A binder for this site on an Asgard-group GTP-binding protein faces a mixed chemical problem. Much of the surface is loop, and methionines, aromatic rings and backbone amides lie close to both acidic and basic side chains.

Target sequence: MNNNKNEADNKLKIRILAAGPAATGKTAIIERFLHNKFRKDYIMTMGGEIHVKSLRIDGRDIDLIINDLPGEERFKVARESFYSDAAGALVIFDLTRYTTFKPGIFERLKELWENTGKIPIIIVGNKKDLADQGFRSIKKEDISEYCKKIPCTYIETSAQDGTGIDKAFNSLIRIILQNSF

Starting minibinder: RPERMELPRPGMDPGSPEYRRTLENAVRVAKRIYRRAGKSDEEAERDFVDLLLSREIPGYREMAEEVRERFRR

Computed backbone of the complex, before any changes:
Amino acid sequence: MNNNKNEADNKLKIRILAAGPAATGKTAIIERFLHNKFRKDYIMTMGGEIHVKSLRIDGRDIDLIINDLPGEERFKVARESFYSDAAGALVIFDLTRYTTFKPGIFERLKELWENTGKIPIIIVGNKKDLADQGFRSIKKEDISEYCKKIPCTYIETSAQDGTGIDKAFNSLIRIILQNSF
Amino acid sequence: RPERMELPRPGMDPGSPEYRRTLENAVRVAKRIYRRAGKSDEEAERDFVDLLLSREIPGYREMAEEVRERFRR
Repeated sequence: MNNNKNEADNKLKIRILAAGPAATGKTAIIERFLHNKFRKDYIMTMGGEIHVKSLRIDGRDIDLIINDLPGEERFKVARESFYSDAAGALVIFDLTRYTTFKPGIFERLKELWENTGKIPIIIVGNKKDLADQGFRSIKKEDISEYCKKIPCTYIETSAQDGTGIDKAFNSLIRIILQNSF
Repeated sequence: RPERMELPRPGMDPGSPEYRRTLENAVRVAKRIYRRAGKSDEEAERDFVDLLLSREIPGYREMAEEVRERFRR
């Protein structure tokens, strides 16, 4: 629903979550993605920061609302207050720290599914720049094994150089728009 | 509708009425969310304070002290 007069519009509001263990670079990914647009809609909350970016994808104008959730286990109650109405999620781990992948993203996906049901997700392996410099702790085989069990889209990113970031956000938005899931 | 624990923005004057009202509202909402989750006010206070201290944002250390005071009403 919306503004709903006839000239209102067709501008969609899509809310997504950025989830994952602490210190995986979630905020840096969001900041890198937002560099091309306004940051005036930055809102601090105890359950995480809320960012808004207007963008255009496939001919459609979209207000993307991004909830940057705190990753620490002790903040589970606070972050769960933001799960309802989420249309999709990026679930982020650090390619250089194995525990952020296993059990890290497994625990976060379980939490997400228990609170939202089956919303679209993108699994994001961040810090690709460091992984490519020889600090990789999660092999592509580990990720392939996981994705055999759960259909998932996987994208590697670096906030340092921007690799993969637009692709991760745009892929998630397109899946949400298709309502394929 | 999800409830939100909106915080005063970084740089807002701690002496301003807006800062105080925003923080009082955030504490009230935190208590409600935690009670609905079966948690105590003490658990809400601990998590709220820990979140503020885990962020290296100017003024959050002072805000954490004010949060403790407001939980102890």

All structures and effects described here are computed by comparing predicted interfaces, and none is measured. In the starting model, binder loop residues M5 and L7 form backbone hydrogen bonds with target M46 and M44, respectively. Binder helix 1 rests against target V77, while helix 2 covers target M46, R74 and F75. Each mutant is made from the baseline, the best binder design up to that point.

E6Q/I57R, a pair of loop substitutions, gives a better predicted binder and becomes the baseline. Position 6 stays against target I43. Where I57 only grazes target M44, R57 lies along target F38 and Y42 and forms a salt bridge with E49. Arginine suits this mix of rings and acid, which may explain the gain, although neither substitution is tested alone.

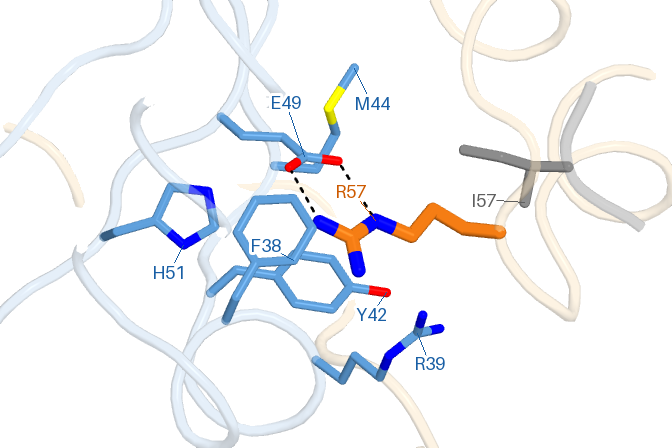
I57R near target F38, Y42, M44 and E49, with the old side chain gray, the new one orange and target residues blue. In every panel, a dashed line is a polar contact in that particular model; the discussion ignores those that don't recur across predictions.

G15D is predicted to be neutral, so the baseline stands. Neither glycine nor aspartate at this loop position makes a persistent contact with the target.

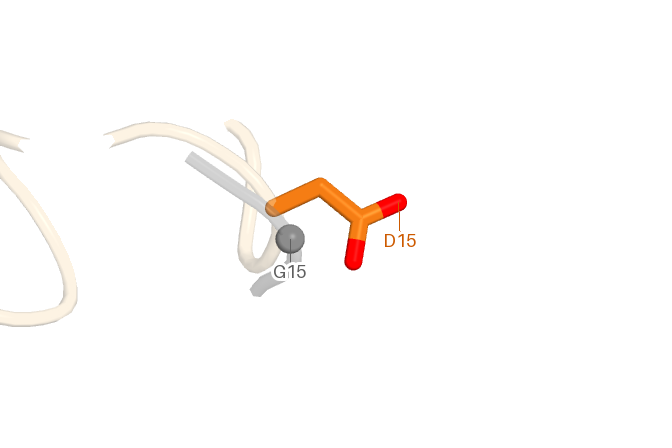
G15D, with no target residue near enough to be drawn.

D47N, in helix 2, yields a poorer predicted binder and is set aside. The asparagine keeps the contact with target F75 and adds a hydrogen bond to the backbone of target R74. These contacts do not explain the decline, though removing a negative charge near that arginine may contribute.

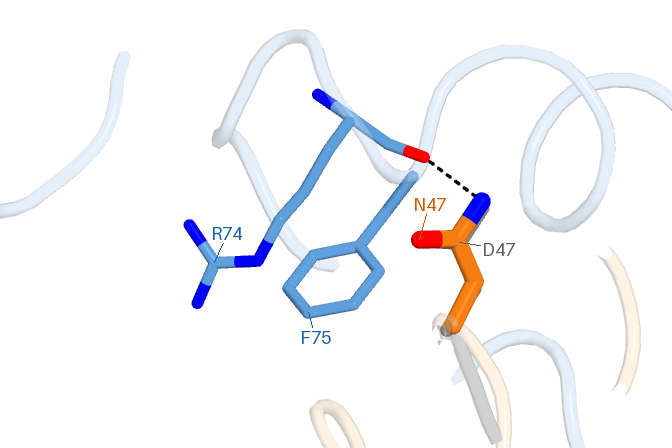
D47N beside target R74 and F75.

M5Y/R57K is predicted to be deleterious and is not kept. Binder M5 lies against target T45 and F82, whereas the more rigid tyrosine only skims target residues 44 to 46. K57 preserves the salt bridge to target E49 and the contact with Y42, but no longer reaches F38. Either loss of packing could be responsible.

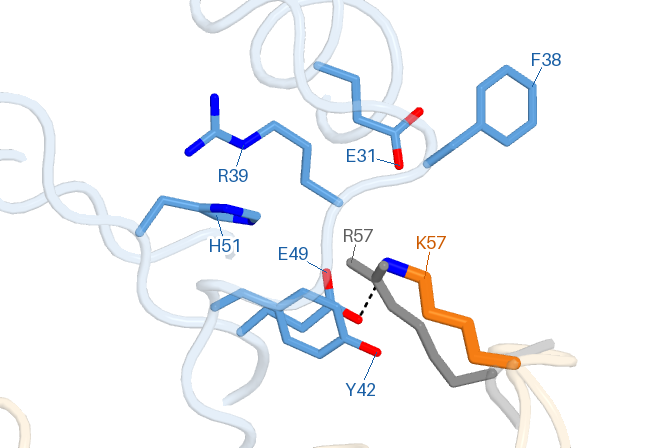
R57K among target E31, F38, Y42 and E49.

A37S/D47Y/R55E is a far poorer predicted binder, with no reliably modelled complex. In the baseline, binder A37 touches target V77 and binder D47 touches target F75, while loop residue R55 hydrogen-bonds to target T27 and pairs with target E49 and D68. Repulsion of the new glutamate by those carboxylates is a plausible cause, but the other substitutions may share the blame.

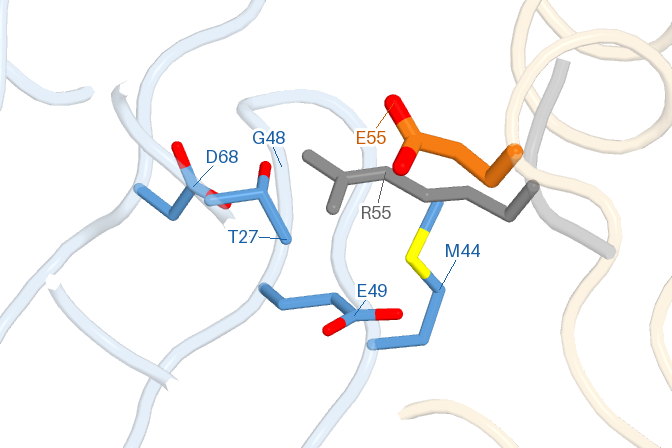
R55E overlaid on the baseline pose, near target T27, E49 and D68.

With A30W, in helix 1, the design becomes a poorer predicted binder, and alanine is retained. The indole adds target A78 to the existing contact with M46, but binder L51, R55 and R57 lose their respective contacts with target M44, T27 and F38. The extra bulk may shift the binder away from interactions elsewhere.

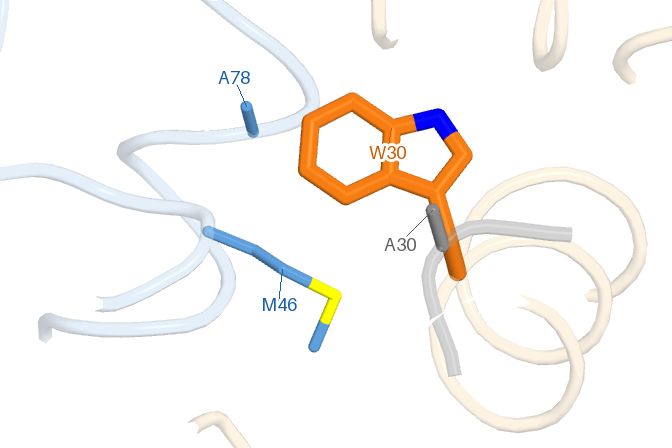
A30W next to target M46 and A78.

R4P/D47N/L51F is predicted to be beneficial, and all three substitutions enter the baseline. Binder R4 has no stable partner, whereas P4 rests on target F82 and the neighbouring E3 gains a salt bridge to target R15. In helix 2, F51 keeps leucine's contacts with target M46, P70 and F75 and exchanges M44 for T45 and G48, a largely nonpolar patch suited to a broad ring. N47 again bonds to the backbone of target R74. Since D47N alone is unfavourable, the gain probably comes from the other substitutions or from the combination.

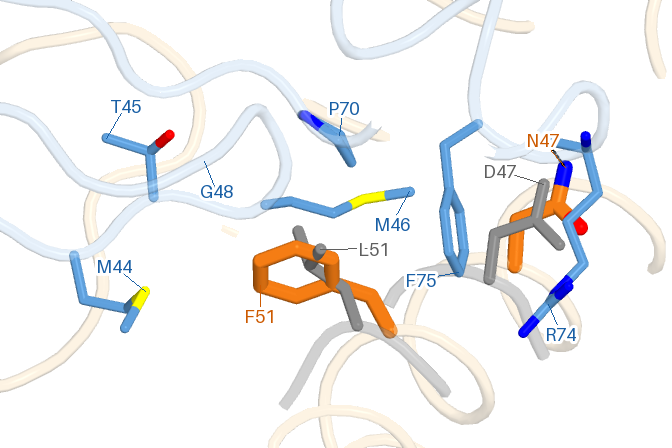
L51F and D47N with target M46, G48, P70, R74 and F75.

P4L/M5L/R57G is predicted to be strongly deleterious, leaving the binding mode uncertain. Glycine cannot supply the salt bridge from R57 to target E49. The leucines also replace P4, which lies on target F82, and M5, which spans target M46, A78 and F82, so two separate parts of the interface may suffer together.

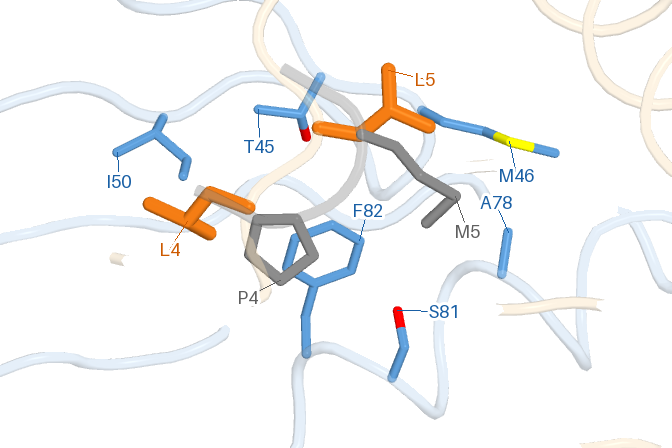
M5L and P4L near target M46, I50, A78 and F82.

L7F/F48A/Y60D makes a much poorer predicted binder that cannot be placed with confidence. In the baseline, binder L7 and helix 3 residue Y60 both contact target M44, and binder F48 covers target M46. Removing two rings, adding a charge and enlarging L7 probably disrupts the nonpolar cover over these methionines.

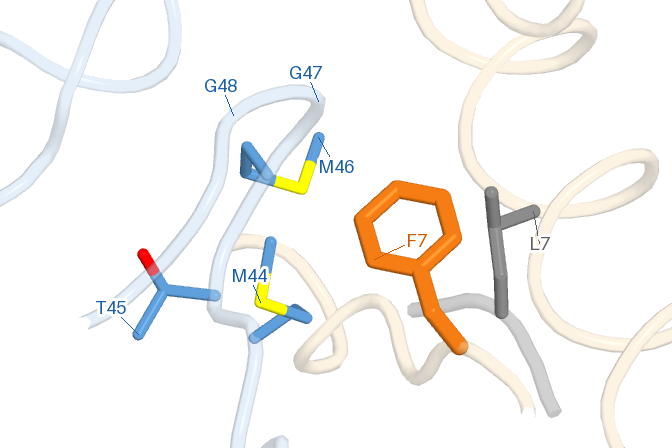
L7F alongside target M44, T45 and M46.

Q6E/F51L, which restores two starting residues, is predicted to be deleterious, so Q6 and F51 remain. Position 6 touches target I43 either way. Leucine retains target M46, P70 and F75 but loses T45 and G48, and binder E3 loses its salt bridge to target R15. This supports a role for the ring at position 51 without separating it from the charge at position 6.

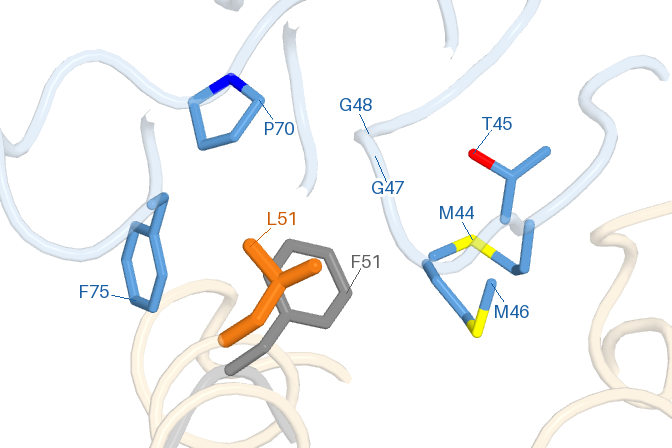
F51L among target T45, M46, G48, P70 and F75.

F48H, in helix 2, produces a far better predicted binder and is carried forward. Phenylalanine simply lies against target M46. Histidine keeps that contact, adds target A78 and hydrogen-bonds to the M46 backbone, while binder L7 and F51 gain contacts with target M46 and G47, respectively. The imidazole probably helps by satisfying a backbone polar group while still packing as a flat ring.

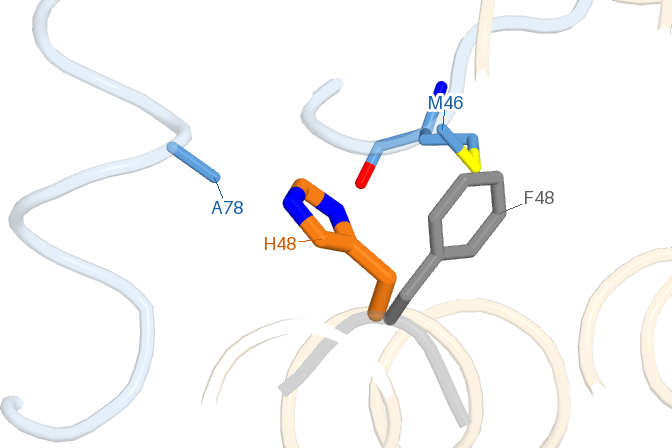
F48H beside target M46 and A78.

For N47Q/L52Y/R55K, the predicted effect is strongly deleterious. Y52 forms hydrogen bonds to the backbone of target T45 and M46, where leucine makes almost no contact. However, Q47 loses the bond to the backbone of target R74, and K55 lacks arginine's bonds to target T27, E49 and D68. Binder F51 also loses target M46 and G47. The new hydrogen bonds apparently cannot offset these losses, and conserving the charge at position 55 does not conserve its salt bridges here.

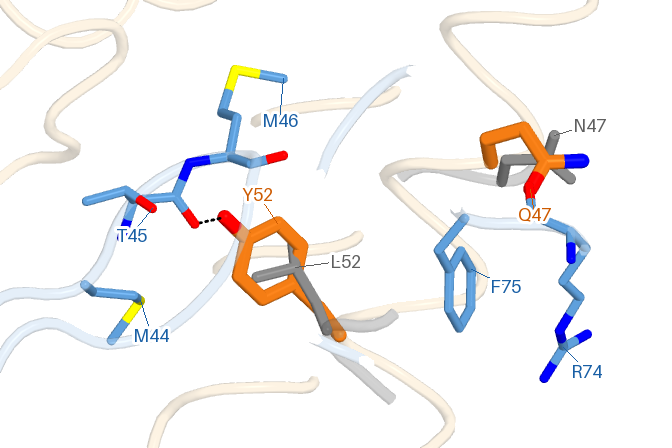
N47Q and L52Y with target T45, M46, R74 and F75.

A30E/N47A/Y60T is a far poorer predicted binder with no dependable pose. Alanine cannot make the side-chain bond from N47 to target R74, and threonine is probably too short to replace Y60, which contacts target Y42 and M44 and hydrogen-bonds to E49. E30 would also put a charge near target M46. The individual costs are unresolved.

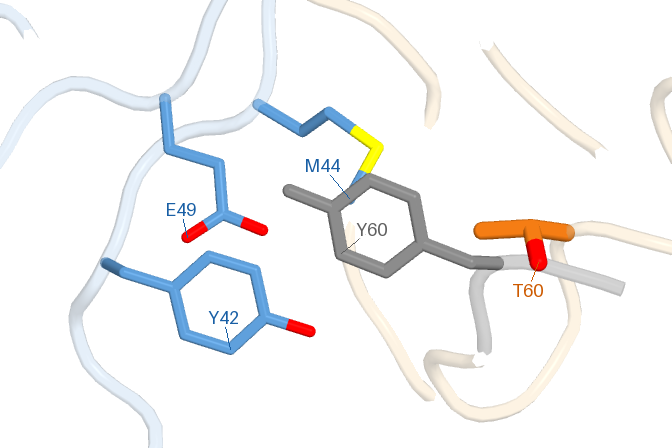
Y60T near target Y42, M44 and E49.

M5R/G59D is predicted to be highly deleterious. R5 keeps the backbone bond to target M46 and the contact with F82, but trades packing against M46 and A78 for hydrogen bonds to S81 and the A78 backbone. Binder E3 loses its salt bridge to target R15, while loop position 59 stays peripheral. Polar bonds seem a poor exchange for methionine's fit, although a cost from D59 cannot be excluded.

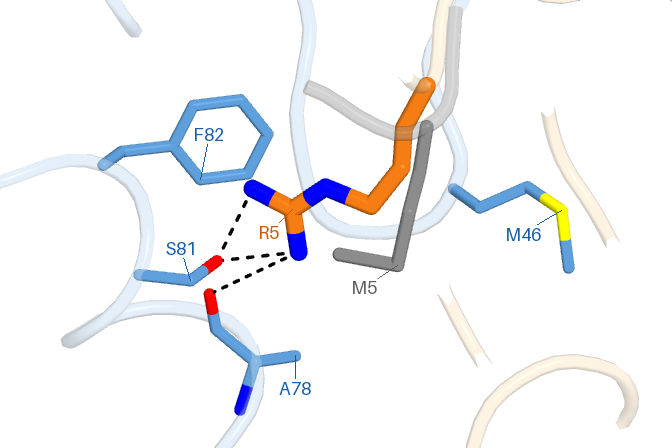
M5R among target M46, A78, S81 and F82.

D50W alone gives a much poorer predicted binder, and no convincing complex emerges. In helix 2, D50 forms a salt bridge with target R74 and touches F75. Tryptophan removes the complementary charge and may be too large for the space.

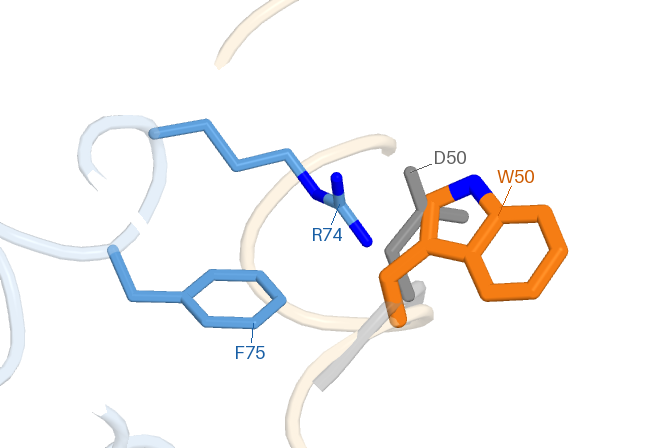
D50W overlaid on the baseline pose, beside target R74 and F75.

The prediction for M5L/I33N/R57D is strongly deleterious, with no well-defined pose. Baseline R57 pairs with target E31 and E49, both of which would be expected to repel aspartate. Binder I33 makes only marginal contact, but branched leucine at position 5 may add a packing penalty.

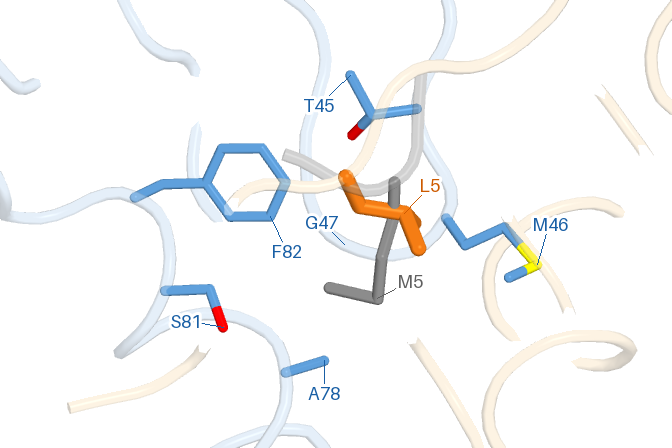
M5L near target M46, A78 and F82.

F51R results in a far poorer predicted binder whose placement is unreliable. The phenyl ring sits among target M46, G47, G48, P70 and F75. Arginine would probably bury a charge in this largely nonpolar patch.

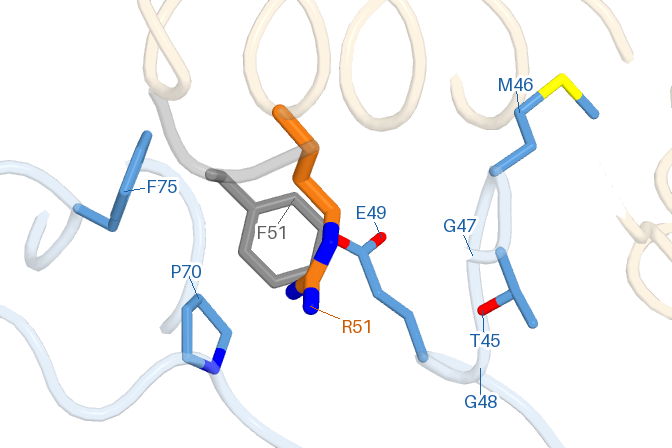
F51R among target M46, G47, G48, P70 and F75.

M5V is predicted to be strongly deleterious. Valine only brushes target T45 and M46, losing methionine's backbone bond to M46 and its packing against M46, A78 and F82. Binder E3 also parts from target R15, I43 and I50. Hydrophobicity alone thus appears insufficient, and a long, flexible side chain may be needed to seat this loop.

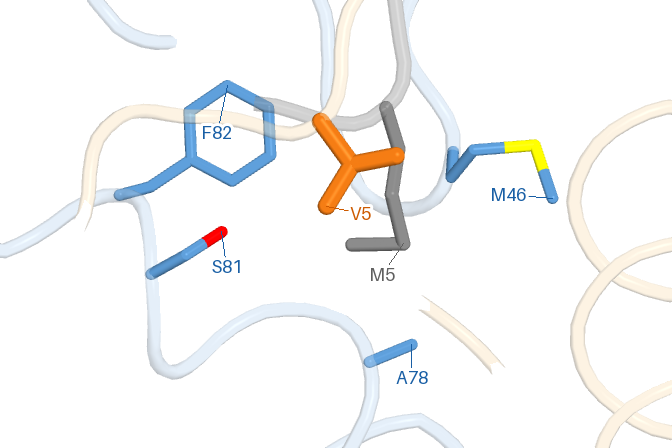
M5V beside target M46, A78, S81 and F82.

The best design overall is the baseline established by F48H. It carries R4P/E6Q/D47N/F48H/L51F/I57R and is a far better predicted binder than the starting design, with a confidently modelled interface.

Final sequence: RPEPMQLPRPGMDPGSPEYRRTLENAVRVAKRIYRRAGKSDEEAERNHVDFLLSRERPGYREMAEEVRERFRR

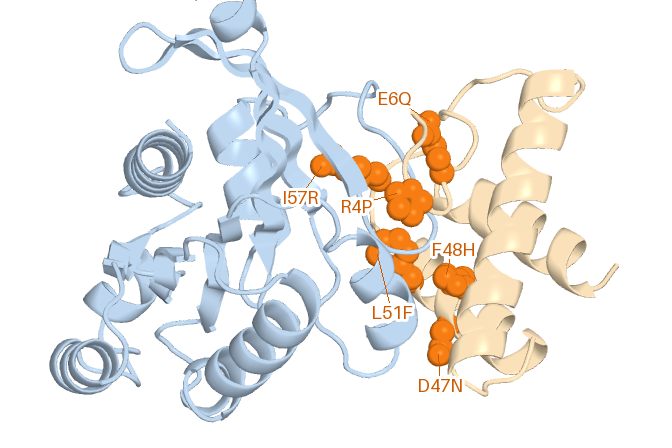
The final complex, with the target pale blue, the binder pale orange and side chains that differ from the start shown as orange spheres.

The predictions favor a binder that pairs its backbone with target M44 and M46 and surrounds those methionines with closely fitting side chains. Single substitutions give the clearest support to binder M5 for flexible nonpolar packing, H48 for a ring that also bonds to backbone, D50 for an acid opposite target R74, and a nonpolar residue at position 51, probably best as phenylalanine. Combined substitutions suggest, less directly, keeping binder R55 and R57 opposite target E31, E49 and D68, and binder L7 and Y60 against target M44. The predictions disfavor branched, aromatic or charged replacements for M5, tryptophan at position 30 or 50, arginine at 51, and acids at 55 or 57. Added hydrogen bonds are not reliably beneficial, and appear most useful when the surrounding packing and charge pairing are preserved.